Engineer: What is the target, and where does the binder sit?

Analyst: It is a putative bacterial pterin-4-alpha-carbinolamine dehydratase. The binder, a nanobody, is modelled against a mostly helical surface and the nearby N-terminus. Every structure and binding effect here is inferred by computation, not observed in an experiment.

Engineer: The target sequence is: MHQRLNSTEIDQGLKQLHNWTLDAHNASIHNEWEFDSFKSAMRFFLKIGELAEKLDHHPELLSNFRHIKIRLMTHDAYGLTCKDFELAIEIDQLIKQEFSAHLS

The starting nanobody is: QVQLQESGGGLVQPGGSLRLSCAASGTDISKNALGWYRQAPGKERELVASIFTLGSTNYAESVEGRFTISRDNVKNTLYLQMNSLKPEDTAMYYCRDLNTNSWGQGTQVTVSS

Predicted starting complex, target first:
């Protein structure tokens, strides 16, 4: 059972992430990207699905054409846990390694 | 019952190195997120480094480039390699299993000339 992170732990975790925003209640983090094509956005979308299954932790994932939004929280902890930050780190790495050339 | 036992602390000169170990029992650390925390006198306990289930790591800005977190899943042991130590690194160091919210008893690191 995962422990909800305190404000200090959240702040330290956010410093290691790229462009993730903490909500006003410290309960979720979110990010968004604009891709150069619908095909690239859909490929990213599918890669996120694979990553979520691998980590057994699933994001709120929204797609609008070339725009992808992701919000992370741990529902049964009513906030953020280490699982949210692991998924965020892996998403940043996925972008850096496979998708940086496809962002507009 | 989860038990975490830190070792490897001590007195070291500025610029020196230490390797901390955290032996775990009652949990499989290969499946958990793990962290090293430290607490200096009069300060709050702070996260120094964490390692996640897929091997991604996170470091406090004050230690990045100098400290390396790692684990040995066969020995069920978490490590913190601390290089280029500074007096401000002086603290009690604790390991934590973030999934079980278990803490070790701590090991003292003192950096002094």

Numbering runs sequentially along each chain, not by an antibody scheme. What does the swap L54R in the binder's CDR2 do?

Analyst: It is expected to reduce affinity sharply. L54 rests against target K54, L55 and E90, with a backbone hydrogen bond to E86. The variant has no reliable pose, but a long, charged arginine may suit this partly nonpolar spot poorly.

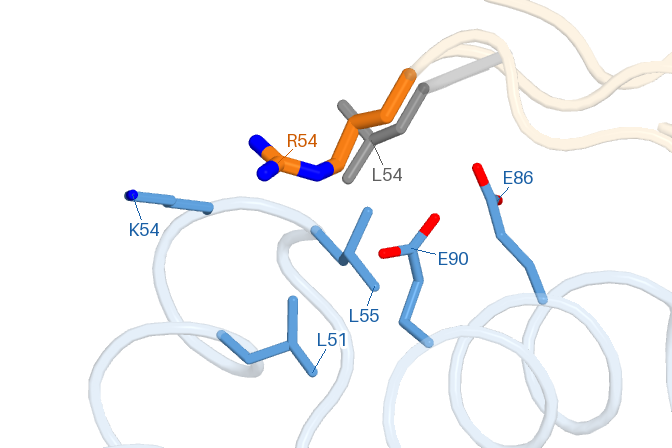
L54R is shown with the old side chain gray, the new one orange, and target L51, K54, L55, E86 and E90 blue. These views use one predicted model apiece and draw its polar contacts as dashes; the description keeps to bonds found in a majority of the models.

Engineer: What about A33L, in CDR1?

Analyst: Affinity is expected to fall. The small alanine touches target C82. Leucine may have an awkward shape for that space, though the variant cannot be placed with confidence.

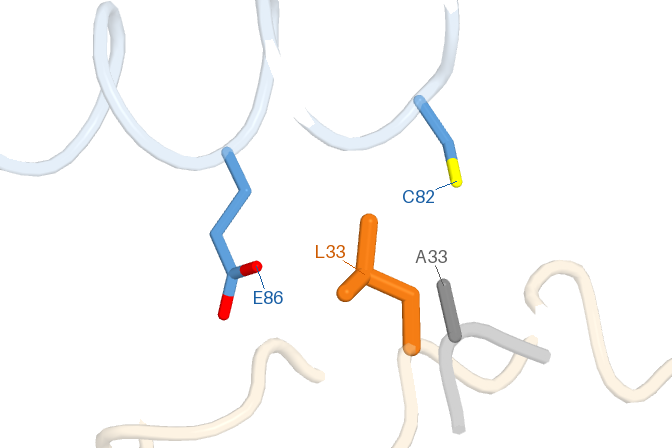
A33L is shown beside target C82 and E86.

Engineer: And T53V, in CDR2?

Analyst: This step is expected to reduce affinity. T53 hydrogen bonds to target E86 through both backbone and side chain. Valine is similar in size but lacks the hydroxyl, a plausible cause, although its pose is uncertain.

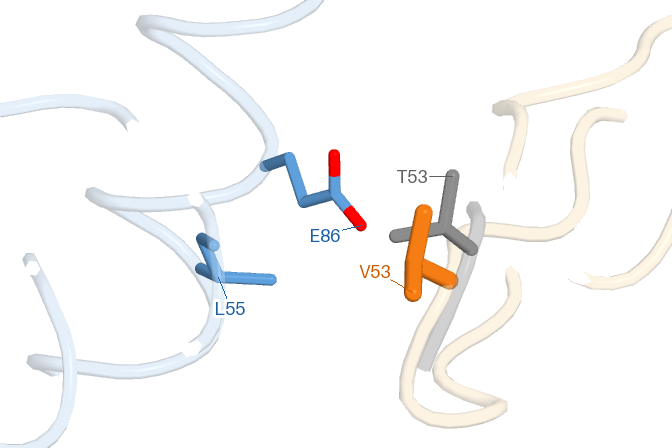
T53V is shown with target L55 and E86.

Engineer: How does A33I fare?

Analyst: It is expected to enhance affinity, and becomes the current lead. Isoleucine keeps target C82 and also reaches K83 and E86, although binder L54 loses its backbone bond to E86. Given leucine's result, the gain probably reflects shape, with branching near the backbone filling the space better.

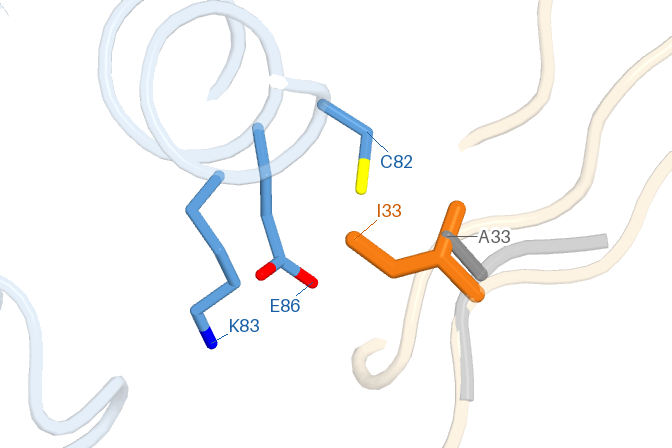
A33I is shown against target C82, K83 and E86.

Engineer: With I33 in place, what comes of S56G+N101L?

Analyst: A large loss of affinity is expected. In the current lead, S56 in CDR2 hydrogen bonds to target E90 and Q93, and N101 in CDR3 to target Q3. Both swaps remove polar groups, but no dependable pose emerges, and this step cannot separate their effects.

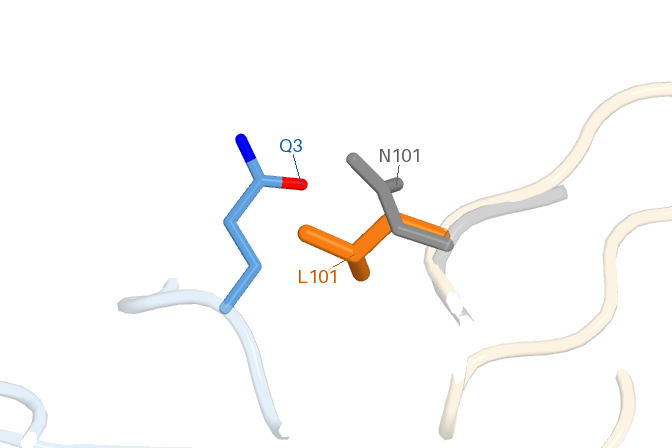
N101L is shown near target Q3, with the variant laid onto the earlier design's pose.

Engineer: And S56G alone?

Analyst: That is expected to reduce affinity too, though less than the pair, suggesting N101L adds its own cost. The pose is unresolved, but glycine gives up the hydroxyl that reaches target E90 and Q93, and may loosen the loop.

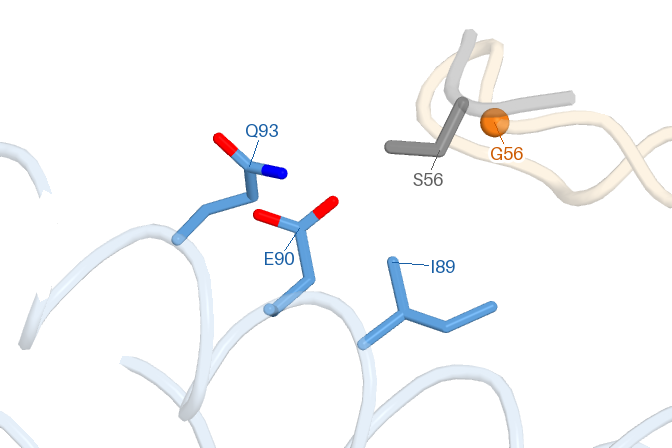
S56G is shown with target I89, E90 and Q93.

Engineer: What happens with I33Y+S56I?

Analyst: Together they are expected to reduce affinity greatly. Tyrosine may crowd the space by target C82, K83 and E86, while isoleucine cannot make serine's side-chain hydrogen bonds. There is no trustworthy pose, and neither swap can be singled out.

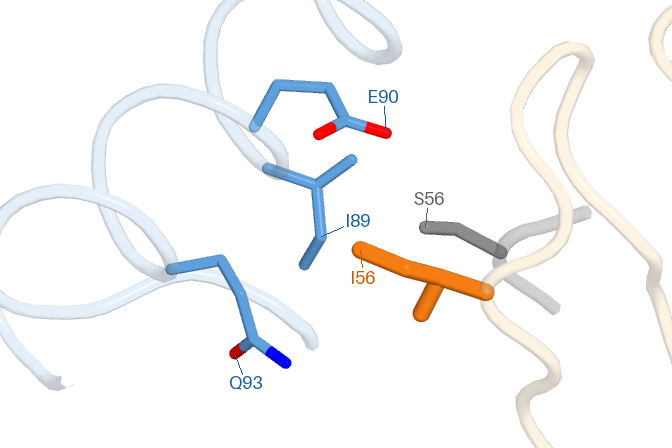
S56I is shown beside target I89, E90 and Q93.

Engineer: How about L54V+N101L?

Analyst: Predicted affinity drops steeply. Valine may be too short for leucine's place against target K54, L55 and E90, and L101 lacks the amide that bonds to target Q3. The variant's placement is uncertain, and either swap or both could matter.

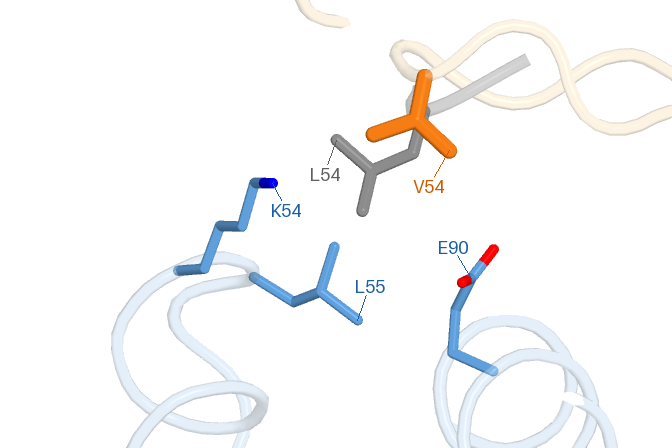
L54V is shown near target K54, L55 and E90, with the variant laid onto the earlier design's pose.

Engineer: What does N58M do in CDR2?

Analyst: It is expected to enhance affinity, and joins I33 in the current lead. Asparagine hydrogen bonds to target Q16, whereas methionine lies across G13, Q16 and I89. Binder S56 also gains contact with target I89, while framework L47 loses its packing against target Q12. Broader nonpolar contact seems to outweigh the lost bond.

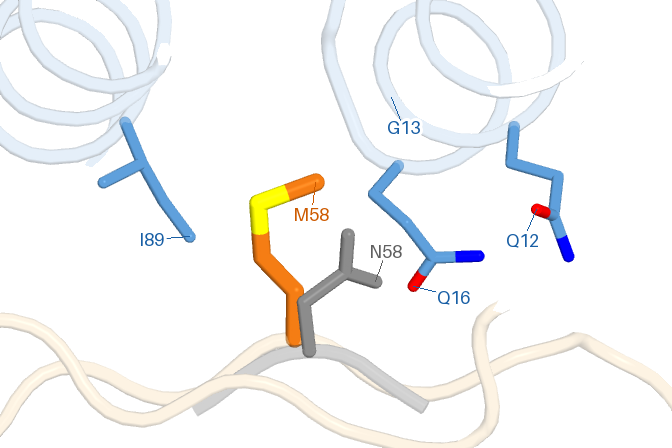
N58M is shown among target Q12, G13, Q16 and I89.

Engineer: And F52H, in the same loop?

Analyst: The swap is expected to reduce affinity. Phenylalanine covers target F85, E86 and I89, but histidine retains only E86. Its smaller, more polar ring appears a poorer partner for the hydrophobic residues.

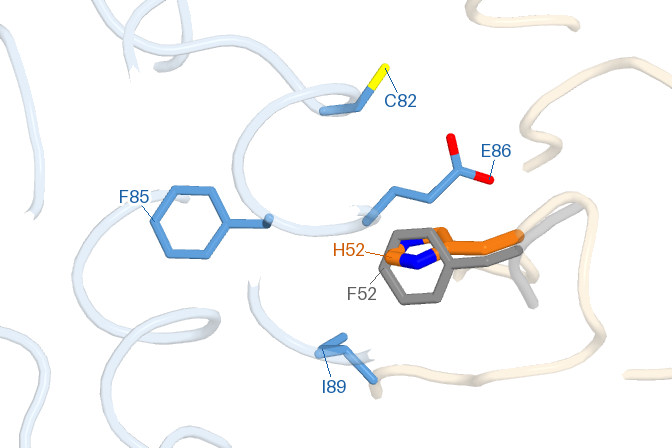
F52H is shown with target C82, F85, E86 and I89.

Engineer: What about L54I?

Analyst: A large reduction in affinity is expected. Isoleucine still meets target K54, L55 and E90, though binder S56 loses its packing on target I89, and binder M58 on target G13. Different branching may shift the loop, but the contacts do not fully explain so large an effect.

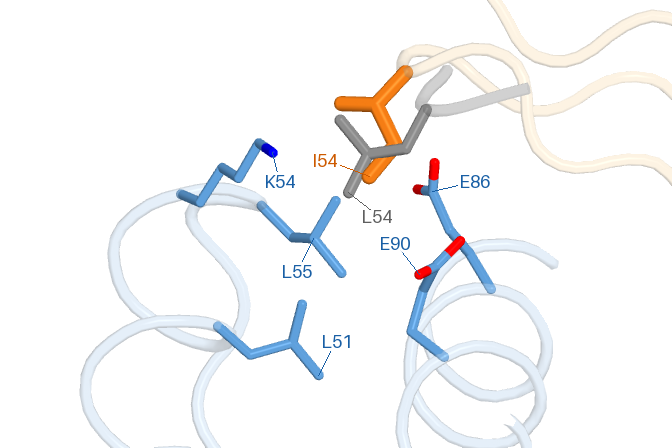
L54I is shown among target L51, K54, L55, E86 and E90.

Engineer: How does S56H+N101D turn out?

Analyst: This pair is expected to reduce affinity. H56 stays against target I89 but loses serine's hydrogen bond to E90, and D101 only grazes target Q3, to which asparagine bonds. Binder L54 regains its backbone bond to target E86, while binder Y59 loses its own to target Q16. The polar losses together may explain the result.

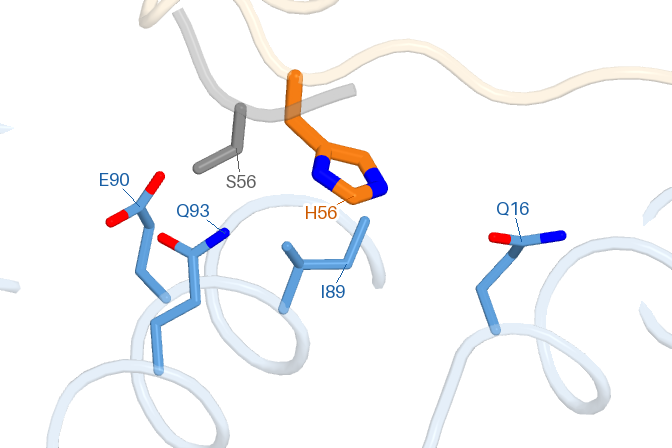
S56H is shown with target Q16, I89, E90 and Q93.

Engineer: And F52G?

Analyst: Lower affinity is expected. Without the ring, contact with target F85 and I89 disappears and little remains with E86. As with histidine, lost hydrophobic packing is the likely reason.

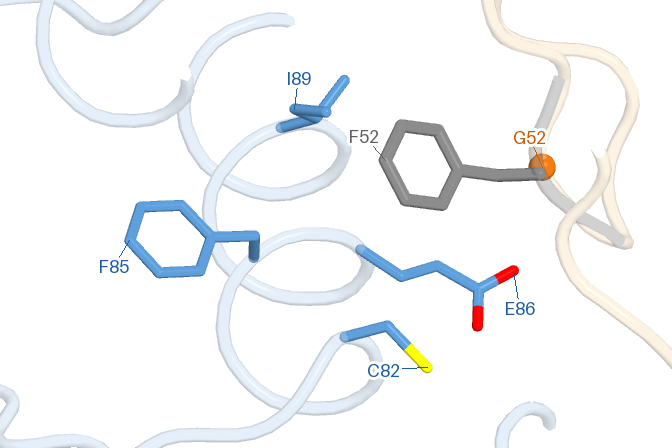
F52G is shown beside target C82, F85, E86 and I89.

Engineer: What does N99D do in CDR3?

Analyst: It is expected to enhance affinity, so the current lead now carries I33, M58 and D99. Before the swap, N99 merely brushes target M1 and H2. Aspartate settles against H2 and hydrogen bonds to it, perhaps because a carboxylate is the stronger acceptor.

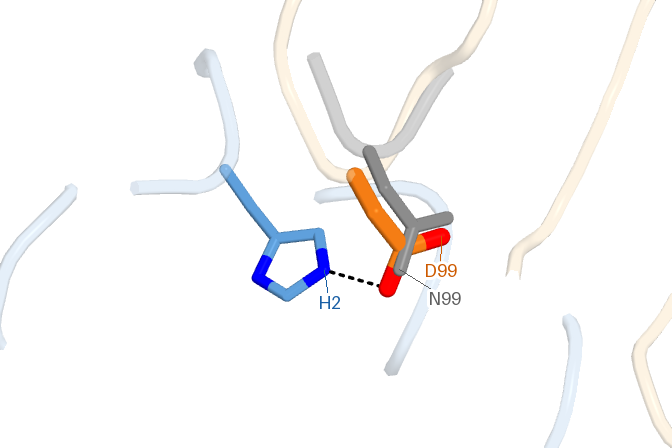
N99D is shown next to target H2.

Engineer: What comes of F52Y+T53D?

Analyst: The combination is expected to reduce affinity severely. Y52 keeps target E86 and I89 but loses F85. D53 forms a salt bridge with target K83 and keeps the backbone bond to E86, yet replaces threonine's hydroxyl with a negative charge close to that glutamate. Binder I33 also loses target K83. Repulsion and poorer packing probably outweigh the bridge, though each swap's share is unknown.

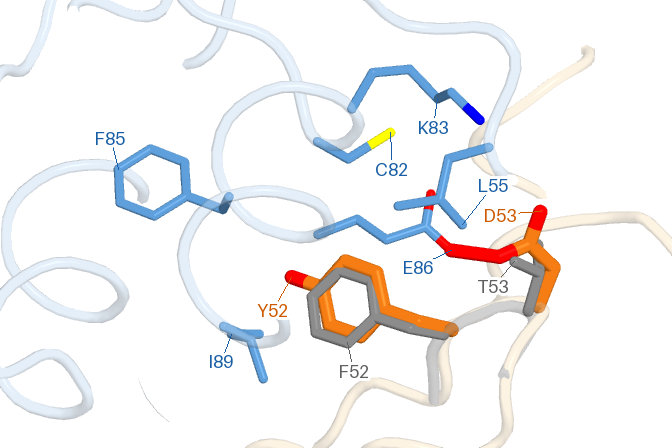
F52Y+T53D is shown with target L55, C82, K83, F85, E86 and I89.

Engineer: And I29F+N32L, in CDR1?

Analyst: This step is expected to enhance affinity, and both swaps enter the current lead. Neither position touches the target steadily, before or after. Elsewhere, binder D99 gains a backbone-to-backbone hydrogen bond with target Q3 and contact with C82, while Q3 loses a hydrogen bond from binder R96 and packing from binder N101. An indirect effect on loop shape is possible, but the contacts leave the cause open.

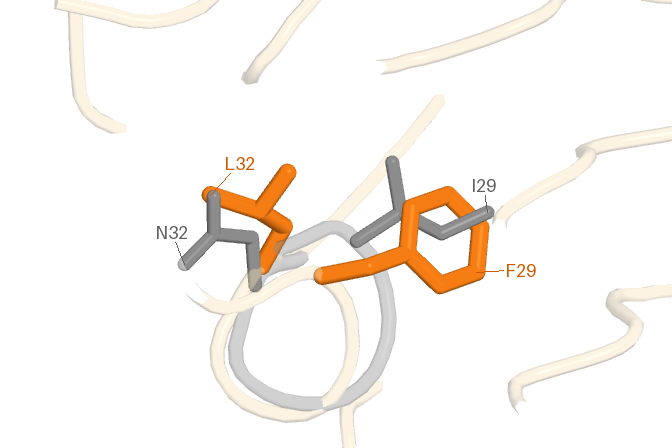
I29F+N32L is shown with no target residue close enough to draw.

Engineer: Which design is best overall?

Analyst: The one carrying I29F+N32L+A33I+N58M+N99D. Together these swaps are expected to enhance affinity greatly over the start, and the interface is predicted with confidence. Its sequence is: QVQLQESGGGLVQPGGSLRLSCAASGTDFSKLILGWYRQAPGKERELVASIFTLGSTMYAESVEGRFTISRDNVKNTLYLQMNSLKPEDTAMYYCRDLDTNSWGQGTQVTVSS

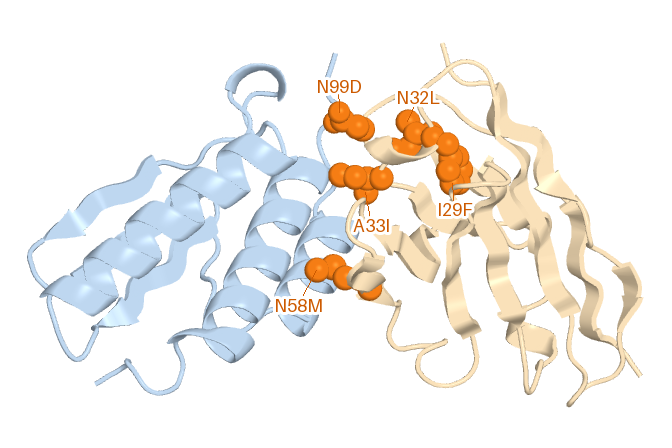
The final complex shows the target pale blue, the binder pale orange, and side chains differing from the start as orange spheres.

Engineer: So what does this target want from a binder?

Analyst: The predictions favor nonpolar side chains of particular shapes: isoleucine at binder position 33 against target C82, K83 and E86; phenylalanine at 52 over target F85 and I89; leucine at 54 beside target K54 and L55; and methionine at 58 across target G13, Q16, L17 and I89.

They also favor small hydroxyl side chains at 53, for target E86, and at 56, for target E90 and Q93, with aspartate at 99 for the target's N-terminus. Binder Y37, L47 and Y59 supply hydrogen bonds to target E9, Q12 and Q16 respectively, though no step tests them. Binder F29 and L32 are supported only as a pair.

The predictions argue against shrinking the ring at 52, removing those hydroxyls, or treating leucine and isoleucine as interchangeable. Paired swaps also suggest keeping binder N101 and avoiding a negative charge beside target E86.